Interviewer: The target is the protein component of ribonuclease P from Burkholderiaceae, with this sequence: MKSSRIAELLKTRPATNGCWALYLEASINQQQPELGLAIAKKLAKRAVDRNKLKRLSRELIKSPAFGSKRDCVVKLRQAIGKNTQGKLRKHEQNTLRERLMELVHAAN

The starting binder is an antibody Fv, numbered sequentially along each chain: VH: QVQLLQSGAELVRPGASVTLSCKASGYTFTDYQIHWVKQTPVRGLDWIGAFNPFINSPASNQKVKGRAILTADKSSSTAYMELRSLTSEDSAVYYCTRYTTQNGMDVWGTGTTVTVSS VL: DVLMTQTPLSLPVSLGGQASISCRSSQSLLFSPSNKNREWYLQKPGQSPKLLIYKASNRASGVPDRFSGSGSGTDFTLKISRVETEDLGVYYCFQLLFFTATFGGGTKLEIK

Where does it sit?

Designer: Across the target's Ser63 to Arg70 loop, the helix leading into it, the C-terminal helix and tail, and a second loop at Gln32 and Pro33. All structures and outcomes here come from computation rather than measurement.

Interviewer: What happens with VL L96D, in CDR-L3?

Designer: It is predicted to destabilize the complex severely. VL Leu96 rests against the target's Pro64 and Ala65, and with aspartate no reliable pose emerges. Burying a charge against those nonpolar side chains is probably costly.

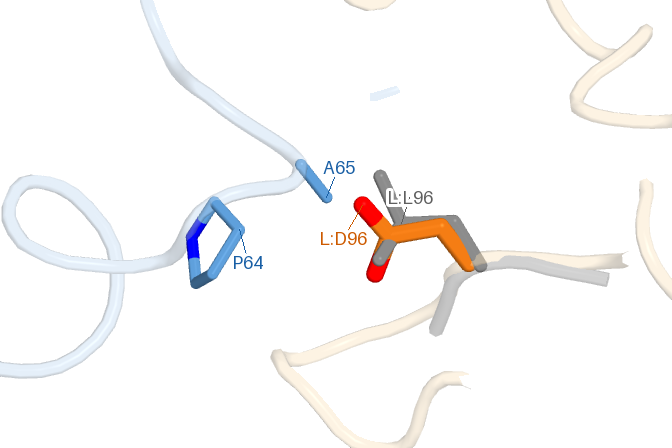
VL L96D overlaid on the earlier pose by the target's Pro64 and Ala65, with the old side chain gray, the new one orange and target residues blue. Here and below, any dashes link polar atoms that lie close in one sampled model; a bond that most other predictions lack is treated as absent in the text.

Interviewer: And VH F54M/A59T with VL L96Y?

Designer: Together they are predicted to destabilize the complex greatly. VH Phe54, in CDR-H2, meets the target's Gln32, Pro33 and Lys69, while VH Ala59 and VL Leu96 both touch its Pro64. Larger residues might crowd that proline, but the pose is uncertain and no single swap can be blamed.

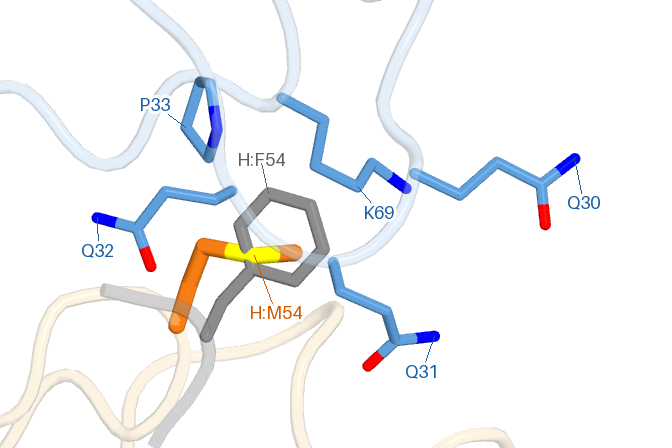
VH F54M near the target's Gln32, Pro33 and Lys69.

Interviewer: What about VL L96W alone?

Designer: Predicted stability is essentially unchanged, so the starting design remains the incumbent. Tryptophan keeps leucine's contacts with the target's Pro64 and Ala65, suggesting that nonpolar character matters more than exact size. Elsewhere, VH Asn52 and Ser57 gain hydrogen bonds to the target's backbone, while some packing on its Glu59, Ala65 and Lys69 is lost.

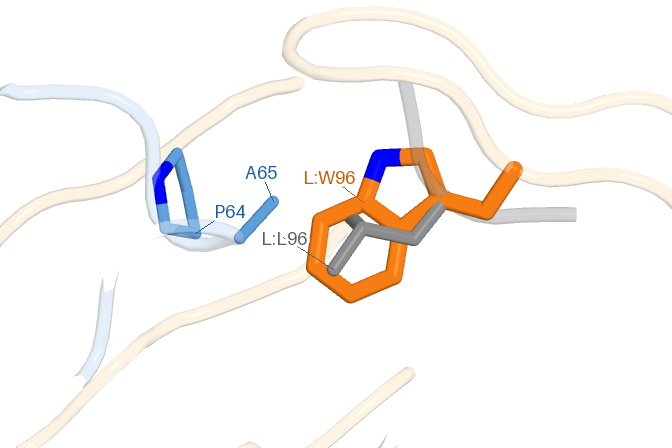
VL L96W beside the target's Pro64 and Ala65.

Interviewer: How does VH D31V/N56K with VL S32D fare?

Designer: That candidate is predicted to destabilize the complex, and its pose is unreliable. Valine cannot make the salt bridge that VH Asp31, in CDR-H1, forms with the target's Lys69. VH Asn56 only grazes the target and VL Ser32 has no consistent contact, so the bridge is the natural suspect, though all three swaps alter charge.

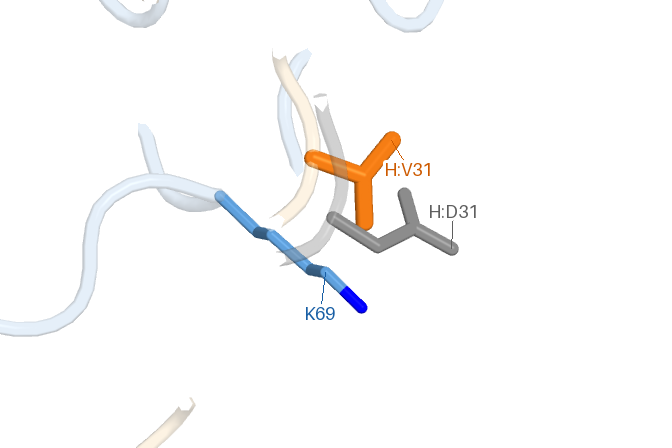
VH D31V beside the target's Lys69.

Interviewer: What does VH Q33M do?

Designer: It is predicted to destabilize the complex sharply, leaving no dependable pose. VH Gln33, in CDR-H1, lies against the target's Pro64 and hydrogen-bonds to its backbone. Methionine is similar in size but cannot donate that bond, which is probably what is missed.

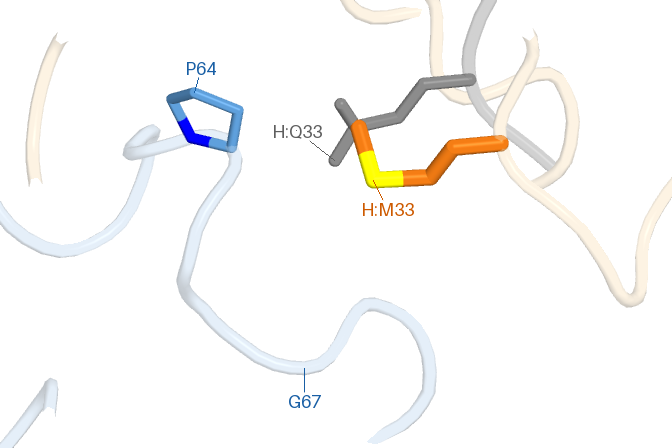
VH Q33M near the target's Pro64 and Gly67.

Interviewer: And VL L29I, in CDR-L1?

Designer: The complex is predicted to be about as stable as before, and the incumbent stays. Leucine has no lasting target contact, and isoleucine merely brushes the target's Glu98, as fits a conservative swap at the rim.

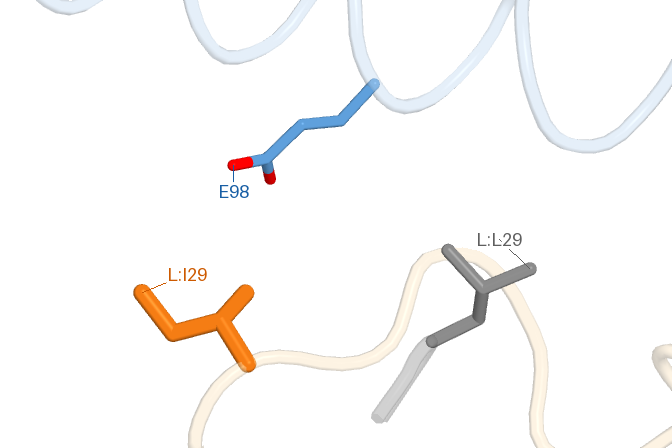
VL L29I near the target's Glu98, with the old binder overlaid on the new pose.

Interviewer: What comes of VH F54L?

Designer: This swap is predicted to stabilize the complex, and the candidate becomes the incumbent. Phenylalanine touches the target's Gln32, Pro33 and Lys69, with a backbone hydrogen bond to Gln32. Leucine loses that bond and lies against Pro33 and Ser68. A smaller hydrophobic group may settle better between the two loops, but the contacts alone don't explain the gain.

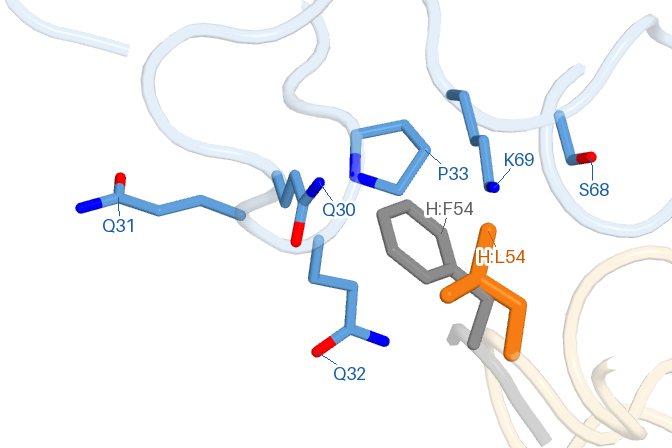
VH F54L among the target's Gln32, Pro33, Ser68 and Lys69.

Interviewer: And next door, VH I55S?

Designer: It is predicted to destabilize the complex heavily. VH Ile55 covers the target's Gln32 and Pro33, and with serine the pose becomes uncertain. Serine is probably too short to maintain that packing.

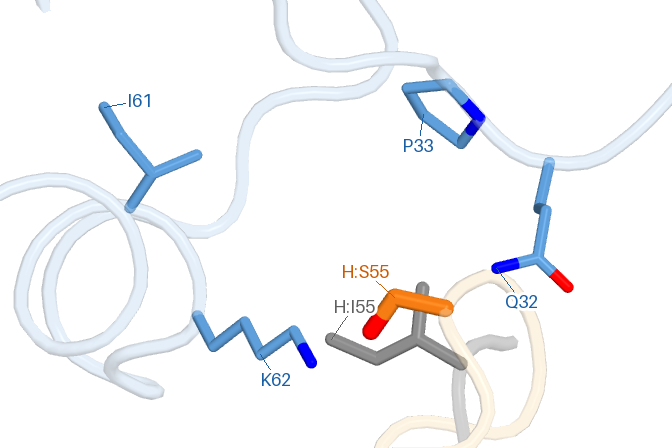
VH I55S near the target's Gln32, Pro33, Ile61 and Lys62.

Interviewer: How about VH T101Y, in CDR-H3?

Designer: Tyrosine is predicted to destabilize the complex by a wide margin. VH Thr101 fits against the target's Ala65 and Asn108, where a large ring may have no room. Without a trustworthy pose, that remains an inference.

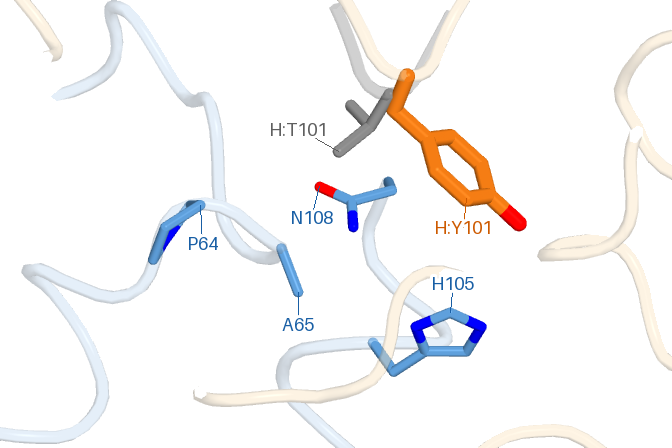
VH T101Y near the target's Pro64, Ala65, His105 and Asn108.

Interviewer: What of VH D31K with VL L29T/F98I?

Designer: The combination is predicted to destabilize the complex severely, with no convincing pose. VH Lys31 replaces the salt-bridge partner of the target's Lys69 with a like charge. VL Phe98, in CDR-L3, loses the ring that lies on the target's Ser63, Met101 and Val104. Either could hurt, and VL Leu29 makes no regular contact, but the effects can't be separated.

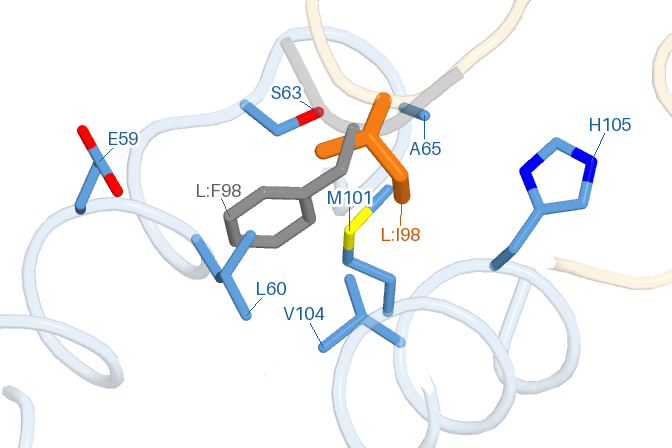
VL F98I among the target's Leu60, Ser63, Met101, Val104 and His105.

Interviewer: And VH Y99G?

Designer: It is predicted to destabilize the complex greatly. VH Tyr99 only skims the target's Pro64, so direct contact hardly explains this. Its ring may support CDR-H3, which glycine would loosen, but there is no reliable pose to check.

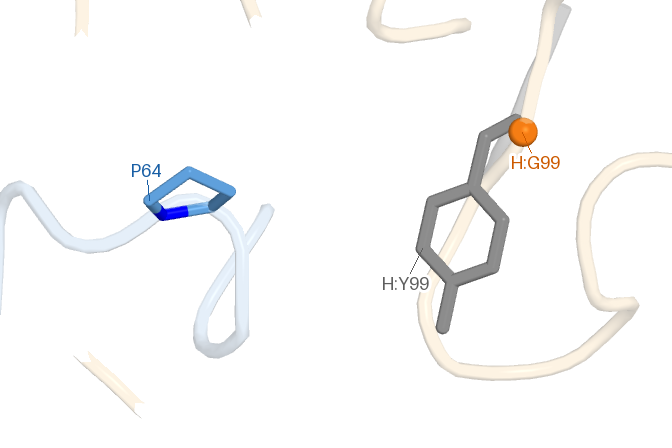
VH Y99G near the target's Pro64.

Interviewer: What happens with VH I55R?

Designer: Arginine is predicted to stabilize the complex greatly, giving a new incumbent that also keeps VH Leu54. Where isoleucine meets the target's Gln32 and Pro33, arginine retains Pro33, reaches Phe66 and hydrogen-bonds to the backbone of Ser68 and Arg70. Its own backbone bonds to Gln32. The long stem seems to supply the packing serine lacks, while the tip donates to backbone carbonyls. VH Ala50 and Ser57 also gain contacts, though VH Thr101 leaves the target's Asn108.

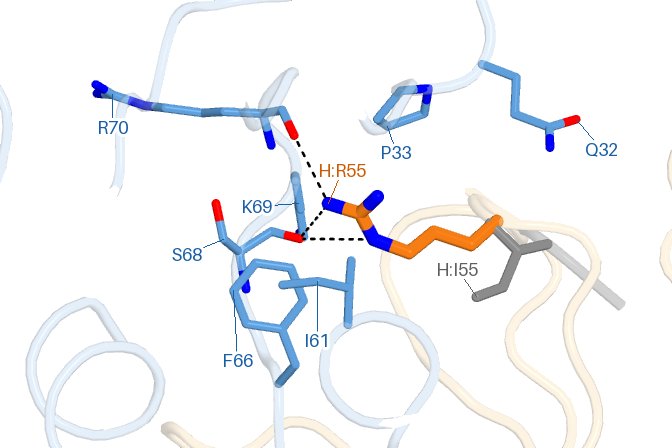
VH I55R among the target's Gln32, Pro33, Phe66, Ser68 and Arg70.

Interviewer: And VH Y99F?

Designer: No real change in stability is predicted, so the incumbent holds. Phenylalanine grazes the target's Pro64 just as tyrosine does. Set beside glycine, this suggests that the ring matters and the hydroxyl is dispensable.

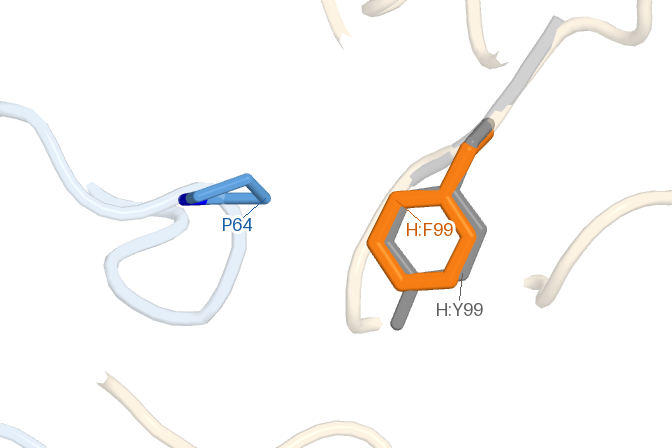
VH Y99F beside the target's Pro64.

Interviewer: What if VH Y99F comes with VL S32K/N37F?

Designer: Together they are predicted to stabilize the complex, and all three enter the incumbent. In CDR-L1, VL Asn37 scarcely reaches the target's His105, whereas phenylalanine lies against both His105 and Ala65. VL Lys32 gives up serine's contact with His105, while the unchanged VL Lys36 gains a hydrogen bond to that histidine's backbone. VH Phe99 still only grazes Pro64 and is neutral alone. The new ring bridging the target's loop and helix is a plausible cause, but neither VL swap is isolated.

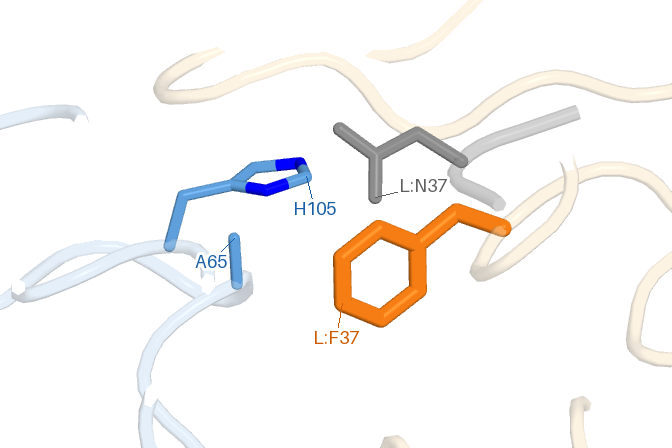
VL N37F beside the target's Ala65 and His105.

Interviewer: How does the reversal, VH L54F, turn out?

Designer: It is predicted to destabilize the complex, so leucine stays. Both residues touch the target's Pro33 and Lys69, but with phenylalanine, VH Arg55 loses its hydrogen bond to the target's Arg70 backbone. The larger ring may nudge its neighbor out of position.

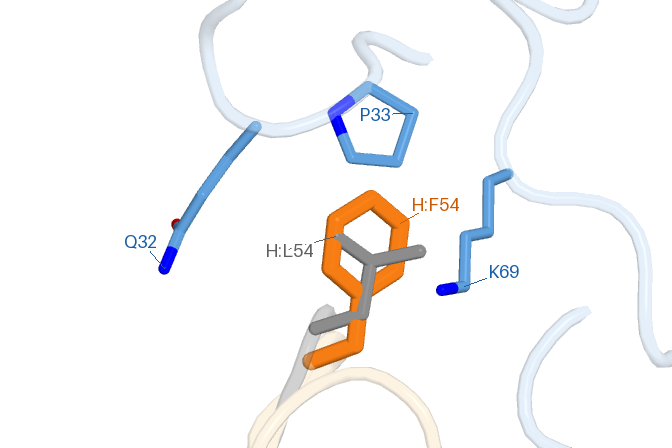
VH L54F near the target's Gln32, Pro33 and Lys69.

Interviewer: And VH T101M with VL F31Y/L96W?

Designer: These are predicted to destabilize the complex sharply, and no pose is dependable. VH Thr101 now sits against the target's Ala65 and Gly67, VL Phe31 against Met101 and His105, and VL Leu96 against Pro64 and Ala65. Every swap adds bulk. Tryptophan is tolerated in the starting design, which casts suspicion on the other two, though the surroundings have changed.

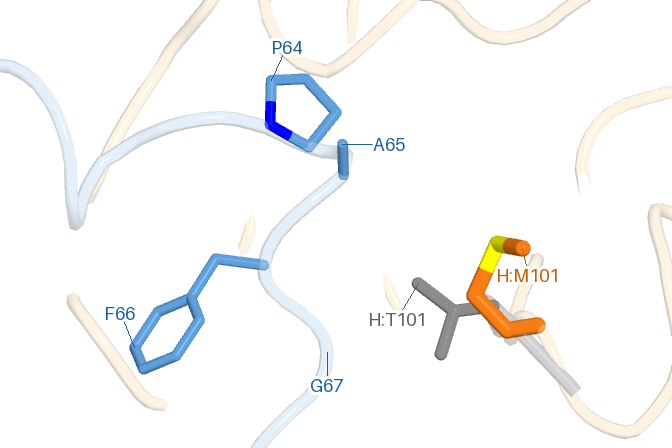
VH T101M overlaid on the earlier pose, by the target's Pro64, Ala65, Phe66 and Gly67.

Interviewer: Which design comes out on top?

Designer: The one with VH F54L/I55R/Y99F and VL S32K/N37F, predicted to form a far more stable complex than the start, with a confidently modelled interface: VH: QVQLLQSGAELVRPGASVTLSCKASGYTFTDYQIHWVKQTPVRGLDWIGAFNPLRNSPASNQKVKGRAILTADKSSSTAYMELRSLTSEDSAVYYCTRFTTQNGMDVWGTGTTVTVSS VL: DVLMTQTPLSLPVSLGGQASISCRSSQSLLFKPSNKFREWYLQKPGQSPKLLIYKASNRASGVPDRFSGSGSGTDFTLKISRVETEDLGVYYCFQLLFFTATFGGGTKLEIK

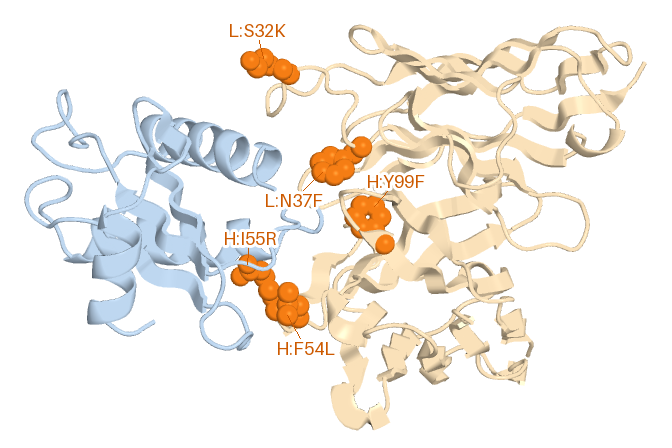
The whole final complex, with the target pale blue, the binder pale orange and side chains that differ from the start as orange spheres.

Interviewer: So what does this target want from a binder?

Designer: The predictions favor nonpolar cover for its Pro64 and Ala65, from leucine or tryptophan at VL 96, plus hydrogen bonds to the backbone of that loop. Those come from VH Gln33 and from VH Arg55, which gives the largest single gain. They also favor leucine over phenylalanine at VH 54, a compact threonine at VH 101 and an aromatic ring at VH 99.

The modelled interface also rests on acidic VH Asp31 facing the target's Lys69, and on the rings of VL Phe31, Phe37, Phe98 and Phe99 against the helices and adjoining loop, though none of these is swapped alone.

The predictions argue against aspartate at VL 96, losing the hydrogen-bond donor at VH 33, a short side chain at VH 55, glycine at VH 99 and a bulky ring at VH 101.